The target is a 4Fe-4S dicluster domain-containing protein.

Target sequence: MASKYSFIIKVDEEKCKGCGLCIGFCPQGVLVISPRRNSKGYHPVEARFQEKCTGCLNCITICPDVAITIYRKISLDREKVKV

Starting antibody Fv, numbered sequentially along each chain: VH: QVQLQQSGPGLVKPSGTLSLTCAVSGAPINDNQFNSWVRQSPGRGLEWIGGITYISSAIYSPSLKSRVTMSVDQPKNQFSLHLTSVTAADTAVYYCARFYRLKEYWGQGTLVTVSS VL: DIQLTQSPSSLSVSVGDRVTITCRASQAITNPIAWYQQKPGKAPKLLLYAARSRGSGVPSRFSGSGSGTDFTLTISSLQPEDFATYYCQHIAYNLFFGGGTKVEIK

Co-folded model of the target and the binder:
Amino acid sequence: MASKYSFIIKVDEEKCKGCGLCIGFCPQGVLVISPRRNSKGYHPVEARFQEKCTGCLNCITICPDVAITIYRKISLDREKVKV
Amino acid sequence: QVQLQQSGPGLVKPSGTLSLTCAVSGAPINDNQFNSWVRQSPGRGLEWIGGITYISSAIYSPSLKSRVTMSVDQPKNQFSLHLTSVTAADTAVYYCARFYRLKEYWGQGTLVTVSS
Amino acid sequence: DIQLTQSPSSLSVSVGDRVTITCRASQAITNPIAWYQQKPGKAPKLLLYAARSRGSGVPSRFSGSGSGTDFTLTISSLQPEDFATYYCQHIAYNLFFGGGTKVEIK
């Protein structure tokens, strides 16, 4: 779990309904619709380009399903970013 | 009760700059809500322009990105839109809005006409 | 590049009627659409997102369905406050809306 990225986006794929809001509000293009279906038949988003994330929090702020968490690396550990 | 009050000129000359301000009452602007602008015109329908948070993290529509800036004035509890080099195609009703998940608050709308 | 075509462009209906509005994308889309309601002189209001999930405070008479290219909004029993214009929207790299459907009193 040691990541070279300063921020890591985690998507709860079972909560996500794939509405695309977080994709539209990500200035760095980190998020895309995945080819997978969750148990409810939705195609959840995934953070395919994690290395581009700057930690701006737009995706957390806009997600209607509360499906997105961002972690910030602090030293050798991670801290959940509050919104 | 959270309210958004828009202000700014309703007439802008071609090649000029469209400038609008949205005053937020009933909530502080540093509450992590997403402060957005949307416009509506007969030829283009509803169009999202962009949004900005209180820490000045902004995202703009790709089609407008070269001409648009947004800002937050925390002391005045306001956020603003600037669109440069306007043409008649920018004539629209402009709305400010604040979004947090499923919560949305909208301004009253401002008709801005681009004309000589 | 994706065009959204709504039909019909307007409807003349009575209170209590079932209303169905369609939205067709010019090509199949993987993320589902949203629906907005707008009354004259007022800002748009989110009704549905992810094709069928209701927004905050949206009554259960509003429902949605569809995938790929064809999507529908249904109002099961029209109420007096439902006379408005309805828009579908697709969010991707550009935020694009359909042309709208005006629902008017007969």

All structures and binding effects here are computed predictions, not measurements.

The first variant, VH Asn32Pro + VH Phe34Tyr + VL Thr30Asn, is predicted to strengthen binding over the starting design. VH Pro32 rests against target Val83 and VL Asn30 against target Ile33, where the old residues only brushed them. VH Tyr34 keeps an aromatic ring on target Phe25 and Asn58 and also reaches Ile62. Closer packing probably helps, though no edit can be credited alone. This variant becomes the baseline, the design that new edits are made on and compared with.

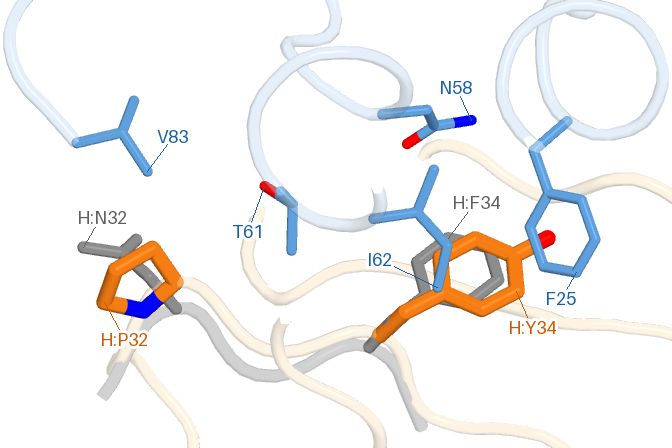
VH Phe34Tyr + VH Asn32Pro near target Phe25, Ile62 and Val83, with old side chains gray, new ones orange and target residues blue. Only one of the repeated predictions is pictured each time, with dashes for its possible hydrogen bonds; only those that persist from model to model count as bonds in the text.

VH Tyr54Glu + VH Arg101Phe is expected to reduce affinity sharply. In the baseline, VH Tyr54 only grazes target Leu57, while VH Arg101 makes a backbone-to-backbone hydrogen bond with target Thr61 and lies against Cys63 and Val66. The variant has no reliable binding pose, so it is only a guess that a rigid ring fits worse than flexible arginine. The baseline stays.

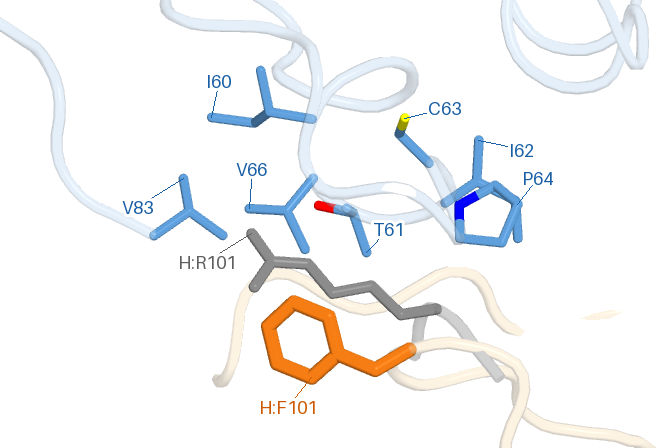
VH Arg101Phe laid onto the baseline pose, near target Thr61, Cys63 and Val66.

A large predicted loss follows from VL Pro32Ile + VL Tyr49Gly + VL Ile91Leu, and the edits are dropped. The original residues cover target Gly18 through Leu21, plus Pro64 and Asp65. Glycine can replace neither the packing of VL Tyr49 on target Pro64 nor its hydrogen bond to Asp65. That makes it a suspect, but the new complex is too uncertain to tell.

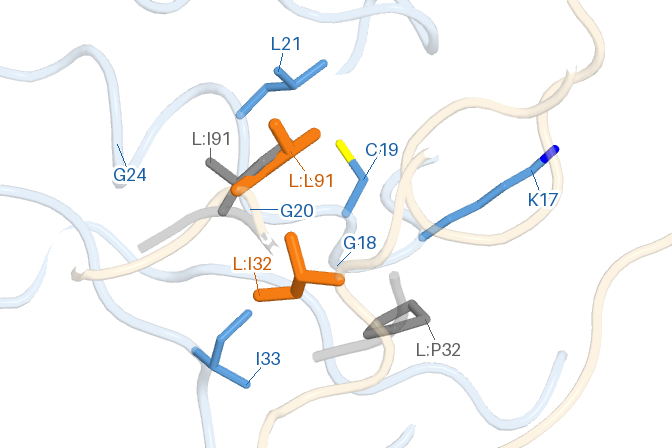
VL Ile91Leu + VL Pro32Ile on the baseline pose, beside target Gly18, Cys19, Gly20 and Leu21.

VH Pro32Gln + VH Tyr100Leu + VL Asn31Thr + VL Ile91Gln is predicted to weaken binding greatly and is not kept. No dependable pose emerges. The edits replace the proline on target Val83 and the asparagine bonded to the target Cys19 backbone, and they put a polar amide where isoleucine met target Leu21. Any of these could contribute.

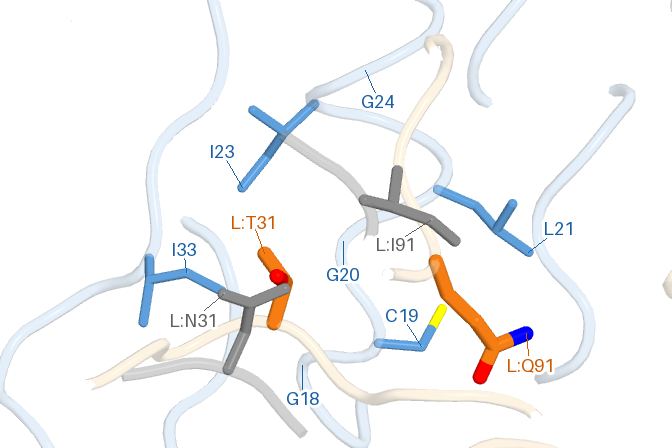
VL Asn31Thr + VL Ile91Gln on the baseline pose, near target Cys19, Leu21 and Ile33.

With VH Tyr100Leu + VL Asn31Val, affinity is expected to fall, so the baseline stands. VH position 100 has little contact either way. Valine has no side-chain hydrogen-bonding group, and VL Val31 trades the bond to target Cys19 for packing on Ile23 and Gly24. The whole binder shifts, pulling VH Ile59 off target Phe25, and the new contacts apparently fail to compensate.

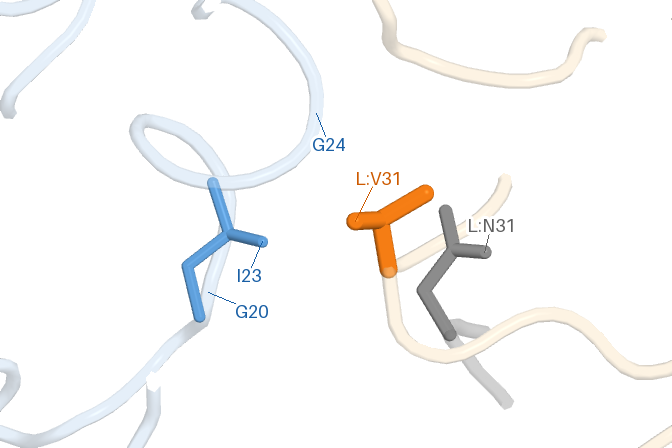
VL Asn31Val near target Gly20, Ile23 and Gly24, with the old binder laid onto the new pose.

VH Ser56Gly + VL Pro32Met gives a predicted gain, and both edits join the baseline. VL Pro32 touched target Gly18 and Cys19, whereas the longer, flexible methionine spans Cys19, Gly20 and the hydrophobic Ile33. VL Tyr49 and VL Ala50 also settle onto target Cys19, although VL Asn31 leaves Ile33. VH position 56 has no stable contact before or after, which points to methionine without excluding an effect of glycine on loop shape.

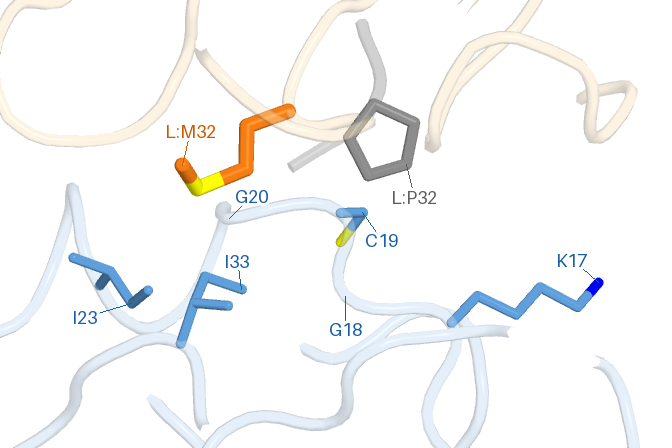
VL Pro32Met with target Cys19, Gly20 and Ile33.

VH Ile59Asn + VL Ile91Tyr leaves predicted binding essentially unchanged and is not adopted. VL Tyr91 retains the packing on target Gly20 and Leu21 and adds a hydrogen bond to the Cys19 backbone. Meanwhile, VH Asn59 keeps target Pro27 but gives up Phe25, VL Met32 leaves target Cys19 and Ile33, and VL Tyr49 loses its bond to target Asp65. The gains and losses may cancel.

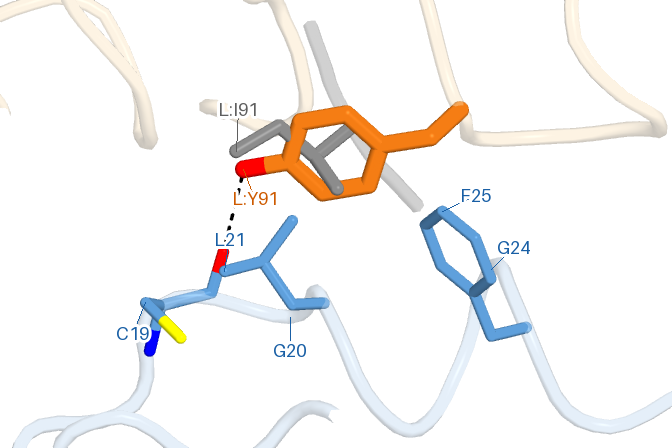
VL Ile91Tyr with target Cys19, Gly20 and Leu21.

VH Tyr34Arg + VL Tyr93Asn is expected to reduce affinity severely and is discarded. These tyrosines lie against target Phe25 and Ile23, respectively. Charged or small polar side chains are plausibly poor partners for such hydrophobic residues, though the variant cannot be placed well enough to check.

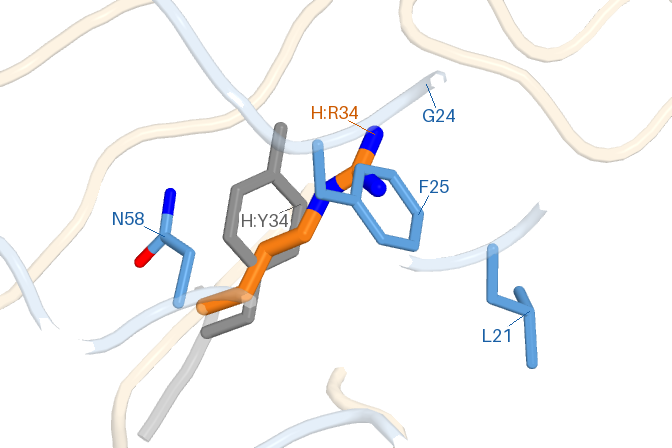
VH Tyr34Arg on the baseline pose, near target Phe25 and Asn58.

For VH Ser57Asn + VH Arg101Glu + VL Ala92Ser + VL Leu95Ile, the predicted loss is large, and the baseline holds. VH Ser57 and VL Leu95 make only glancing contacts, while VL Ala92 sits on target Ile23. Glutamate shortens the VH side chain beside target Val66 and reverses its charge. That may matter, but no trustworthy pose shows the cause.

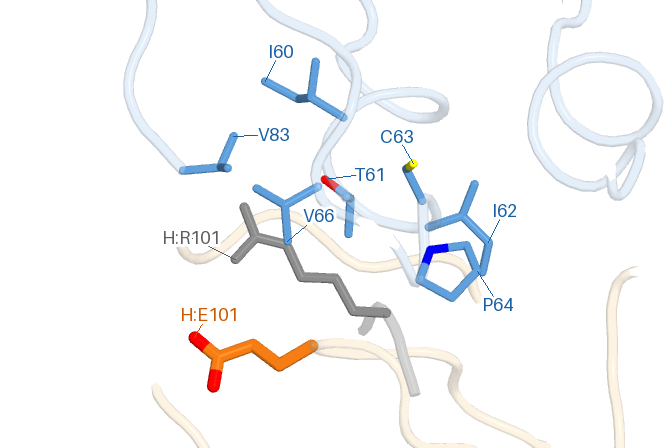
VH Arg101Glu on the baseline pose, near target Thr61, Pro64 and Val66.

VL Asn31Thr + VL Leu95Arg is predicted to weaken binding drastically and is set aside. VL Asn31 now only skims target Lys17, Gly18, Cys19 and Tyr42, and VL Leu95 skims target Phe25. Such light contacts do not explain why the variant lacks a credible pose. One possibility is that a bulky charge is unwelcome near Phe25.

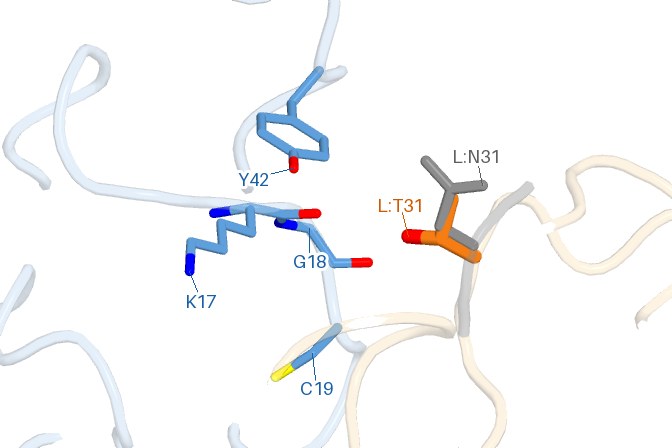
VL Asn31Thr on the baseline pose, near target Lys17, Gly18, Cys19 and Tyr42.

VH Thr53His + VH Phe99His + VL Ile33Leu + VL Ile91Ala is expected to enhance affinity, and all four edits carry forward. VH Thr53 touched only target Asn58. Histidine, whose ring can both pack and hydrogen-bond, covers target Leu57, Asn58 and Thr61 and bonds to Thr61. VH His99 sits more firmly on target Ile62, VL Leu33 stays peripheral, and VL Ala91 keeps target Leu21 while losing Gly20. VH His53 is the most visible improvement, but its effect is not isolated.

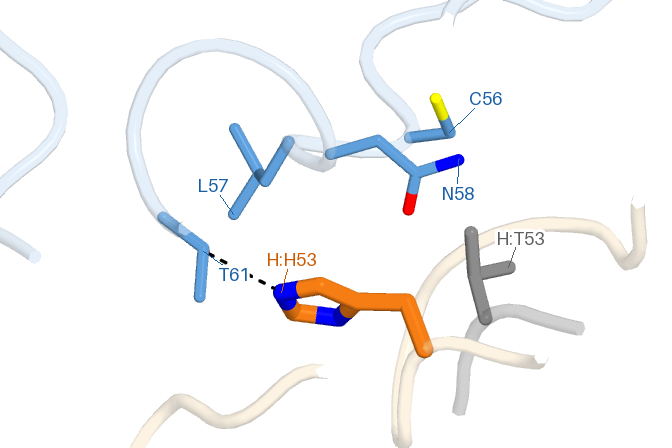
VH Thr53His with target Leu57, Asn58 and Thr61.

VH Tyr34Trp + VL Tyr49Lys brings a steep predicted loss and is not retained. Tryptophan may be too large for the space at target Phe25 and Asn58. Lysine might pair with target Asp65, but it removes the ring lying on Cys19 and Pro64. Both readings are tentative because the binding pose is unresolved.

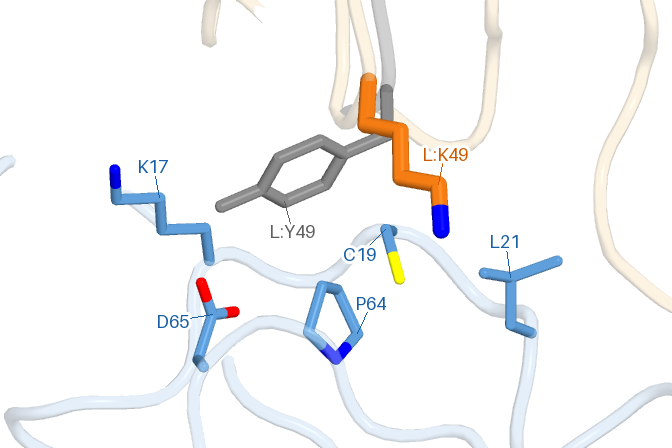
VL Tyr49Lys with target Cys19, Pro64 and Asp65.

VH Arg101Gly + VL Leu33Ile + VL Tyr49Phe is predicted to weaken binding greatly, leaving the baseline in place. The binder adopts a different pose. VL Phe49 lies on target Arg37 and Ser39 through Gly41 instead of Pro64 and Asp65, and VL Ile33 has no lasting contact. VH Gly101 loses the backbone bond to target Thr61. Glycine could make that bond in principle, so perhaps the arginine side chain or the tyrosine hydroxyl helps hold the original arrangement.

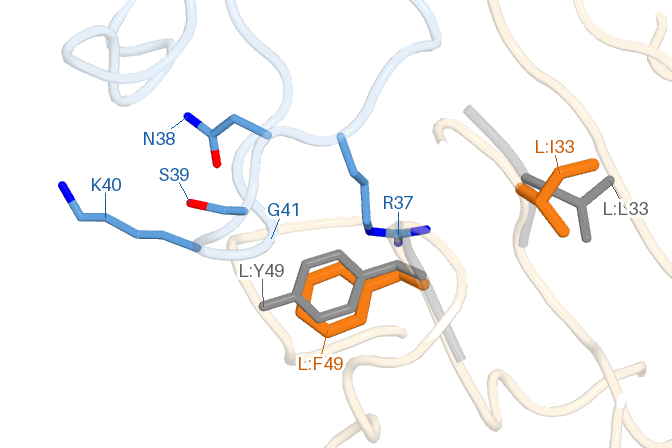
VL Tyr49Phe + VL Leu33Ile near target Arg37 through Gly41, with the old binder laid onto the new pose.

VH Ile59Asn + VL Ala91Tyr is predicted to strengthen binding and becomes the baseline. Where alanine touched only target Leu21, VL Tyr91 also covers Gly20, hydrogen-bonds to the Cys19 backbone and pairs its own backbone with that of Gly24. VL Asn31 gains a bond to the target Gly18 backbone. In exchange, VH Asn59 gives up target Phe25, and bonds to target Asp65 and Lys17 disappear.

The same two residues made no clear difference earlier. Here tyrosine replaces alanine rather than isoleucine, and VH His53, VH His99 and VL Leu33 are present. Either difference could account for the new result.

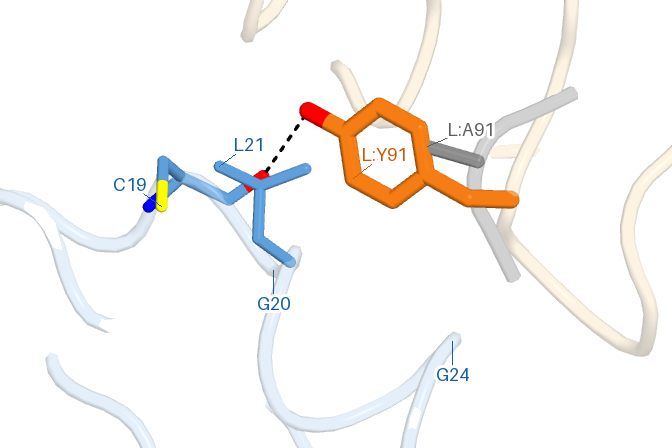
VL Ala91Tyr near target Cys19, Gly20, Leu21 and Gly24, with the old binder laid onto the new pose.

VL Tyr91Phe + VL Leu95Tyr is expected to reduce affinity sharply, and neither edit is kept. VL Phe91 still covers target Gly20 and Leu21, but the bonds to Cys19 and Gly24 are gone. VL Tyr95 bonds to the target Gly24 backbone instead of resting on Phe25, and VL Asn31 loses its bond to target Gly18. The missing hydroxyl, the added bulk at VL position 95, or both could be responsible.

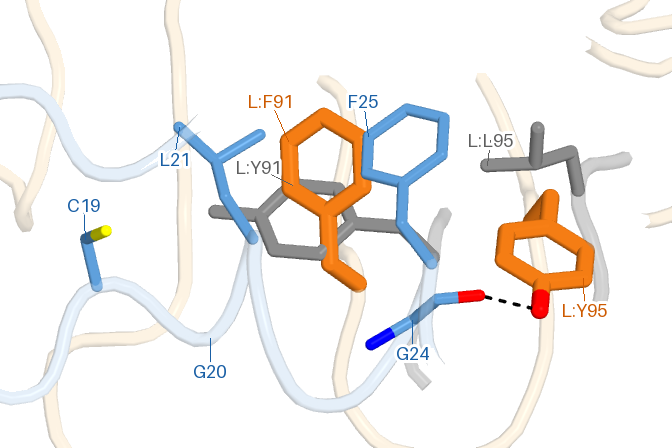
VL Tyr91Phe + VL Leu95Tyr with target Cys19, Leu21, Gly24 and Phe25.

VH Ile55Val + VH Asn59Asp + VL Tyr91Glu produces a large predicted loss and is dropped. It trims the side chain on target Cys56 and Leu57 and introduces negative charges where neutral residues met target Pro27, Gly20 and Leu21. Burying carboxylates there would probably be costly, although no firm pose confirms it.

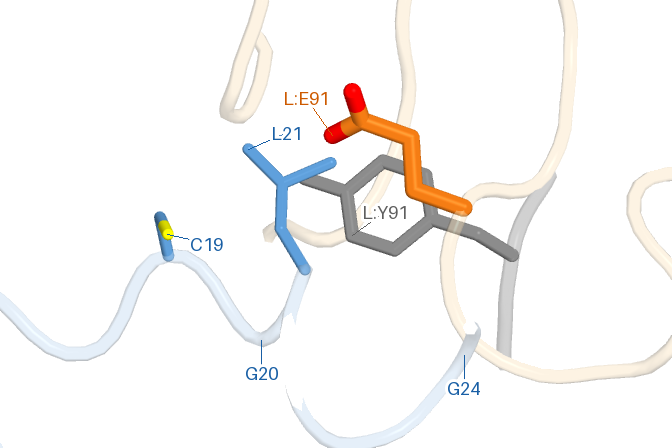
VL Tyr91Glu on the baseline pose, near target Cys19, Gly20 and Leu21.

VH Gln33Asp + VH Arg101Ser + VL Asn31Ser + VL Tyr91Phe is predicted to weaken binding severely, so the baseline is unchanged. VH Gln33 hardly reaches target Thr61, but the other positions all make hydrogen bonds. Serine is unlikely to match the reach of VH Arg101 across target Cys63, Pro64 and Val66, and VL position 91 again lacks its hydroxyl. The complex is too uncertain to separate these effects.

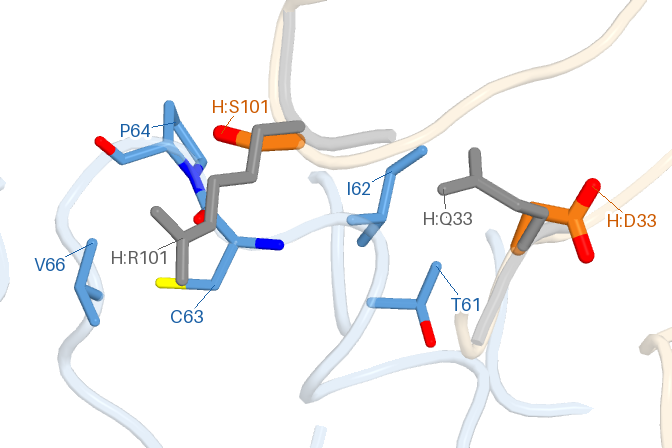
VH Arg101Ser + VH Gln33Asp on the baseline pose, near target Thr61, Cys63, Pro64 and Val66.

The best design overall is the baseline formed by VH Ile59Asn + VL Ala91Tyr. Its interface is confidently modelled, and it is expected to bind far more strongly than the starting design. It carries Asn32Pro + Phe34Tyr + Thr53His + Ser56Gly + Ile59Asn + Phe99His in VH, and Thr30Asn + Pro32Met + Ile33Leu + Ile91Tyr in VL.

Final sequence: VH: QVQLQQSGPGLVKPSGTLSLTCAVSGAPINDPQYNSWVRQSPGRGLEWIGGIHYIGSANYSPSLKSRVTMSVDQPKNQFSLHLTSVTAADTAVYYCARHYRLKEYWGQGTLVTVSS VL: DIQLTQSPSSLSVSVGDRVTITCRASQAINNMLAWYQQKPGKAPKLLLYAARSRGSGVPSRFSGSGSGTDFTLTISSLQPEDFATYYCQHYAYNLFFGGGTKVEIK

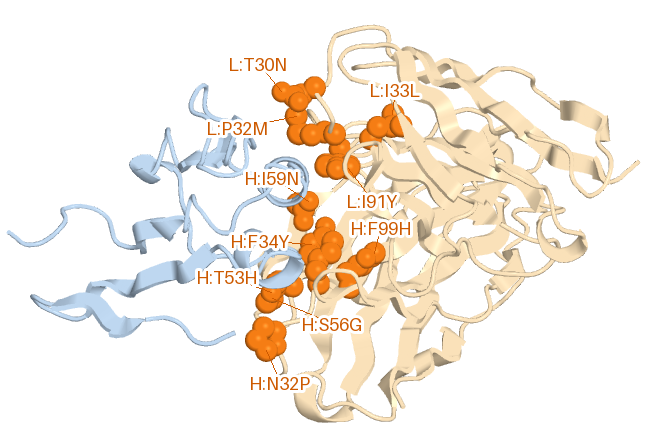
The final complex, with the target pale blue, the binder pale orange and side chains that differ from the start as orange spheres.

The predictions favor a binder that combines hydrophobic packing with hydrogen bonds to the target's exposed backbone. Around target Gly18 through Gly24 and Ile33, that means a ring with a hydroxyl at VL Tyr91, a flexible hydrophobic chain at VL Met32 and a small amide at VL Asn31. Target Phe25 is served by aromatic VH Tyr34 and aliphatic VL Leu95. From target Cys56 to Val66, the favored partners are hydrophobic VH Ile55, the polar ring of VH His53, the long side chain of VH Arg101 and aromatic VL Tyr49.

The predictions argue against new charges near target Leu21 or Phe25, larger side chains at VH 34 or VL 95, and replacing VH Arg101, VL Asn31, VL Tyr49 or VL Tyr91. Each of these warnings comes from combined edits, so it marks a position to treat carefully without proving that any one residue is essential.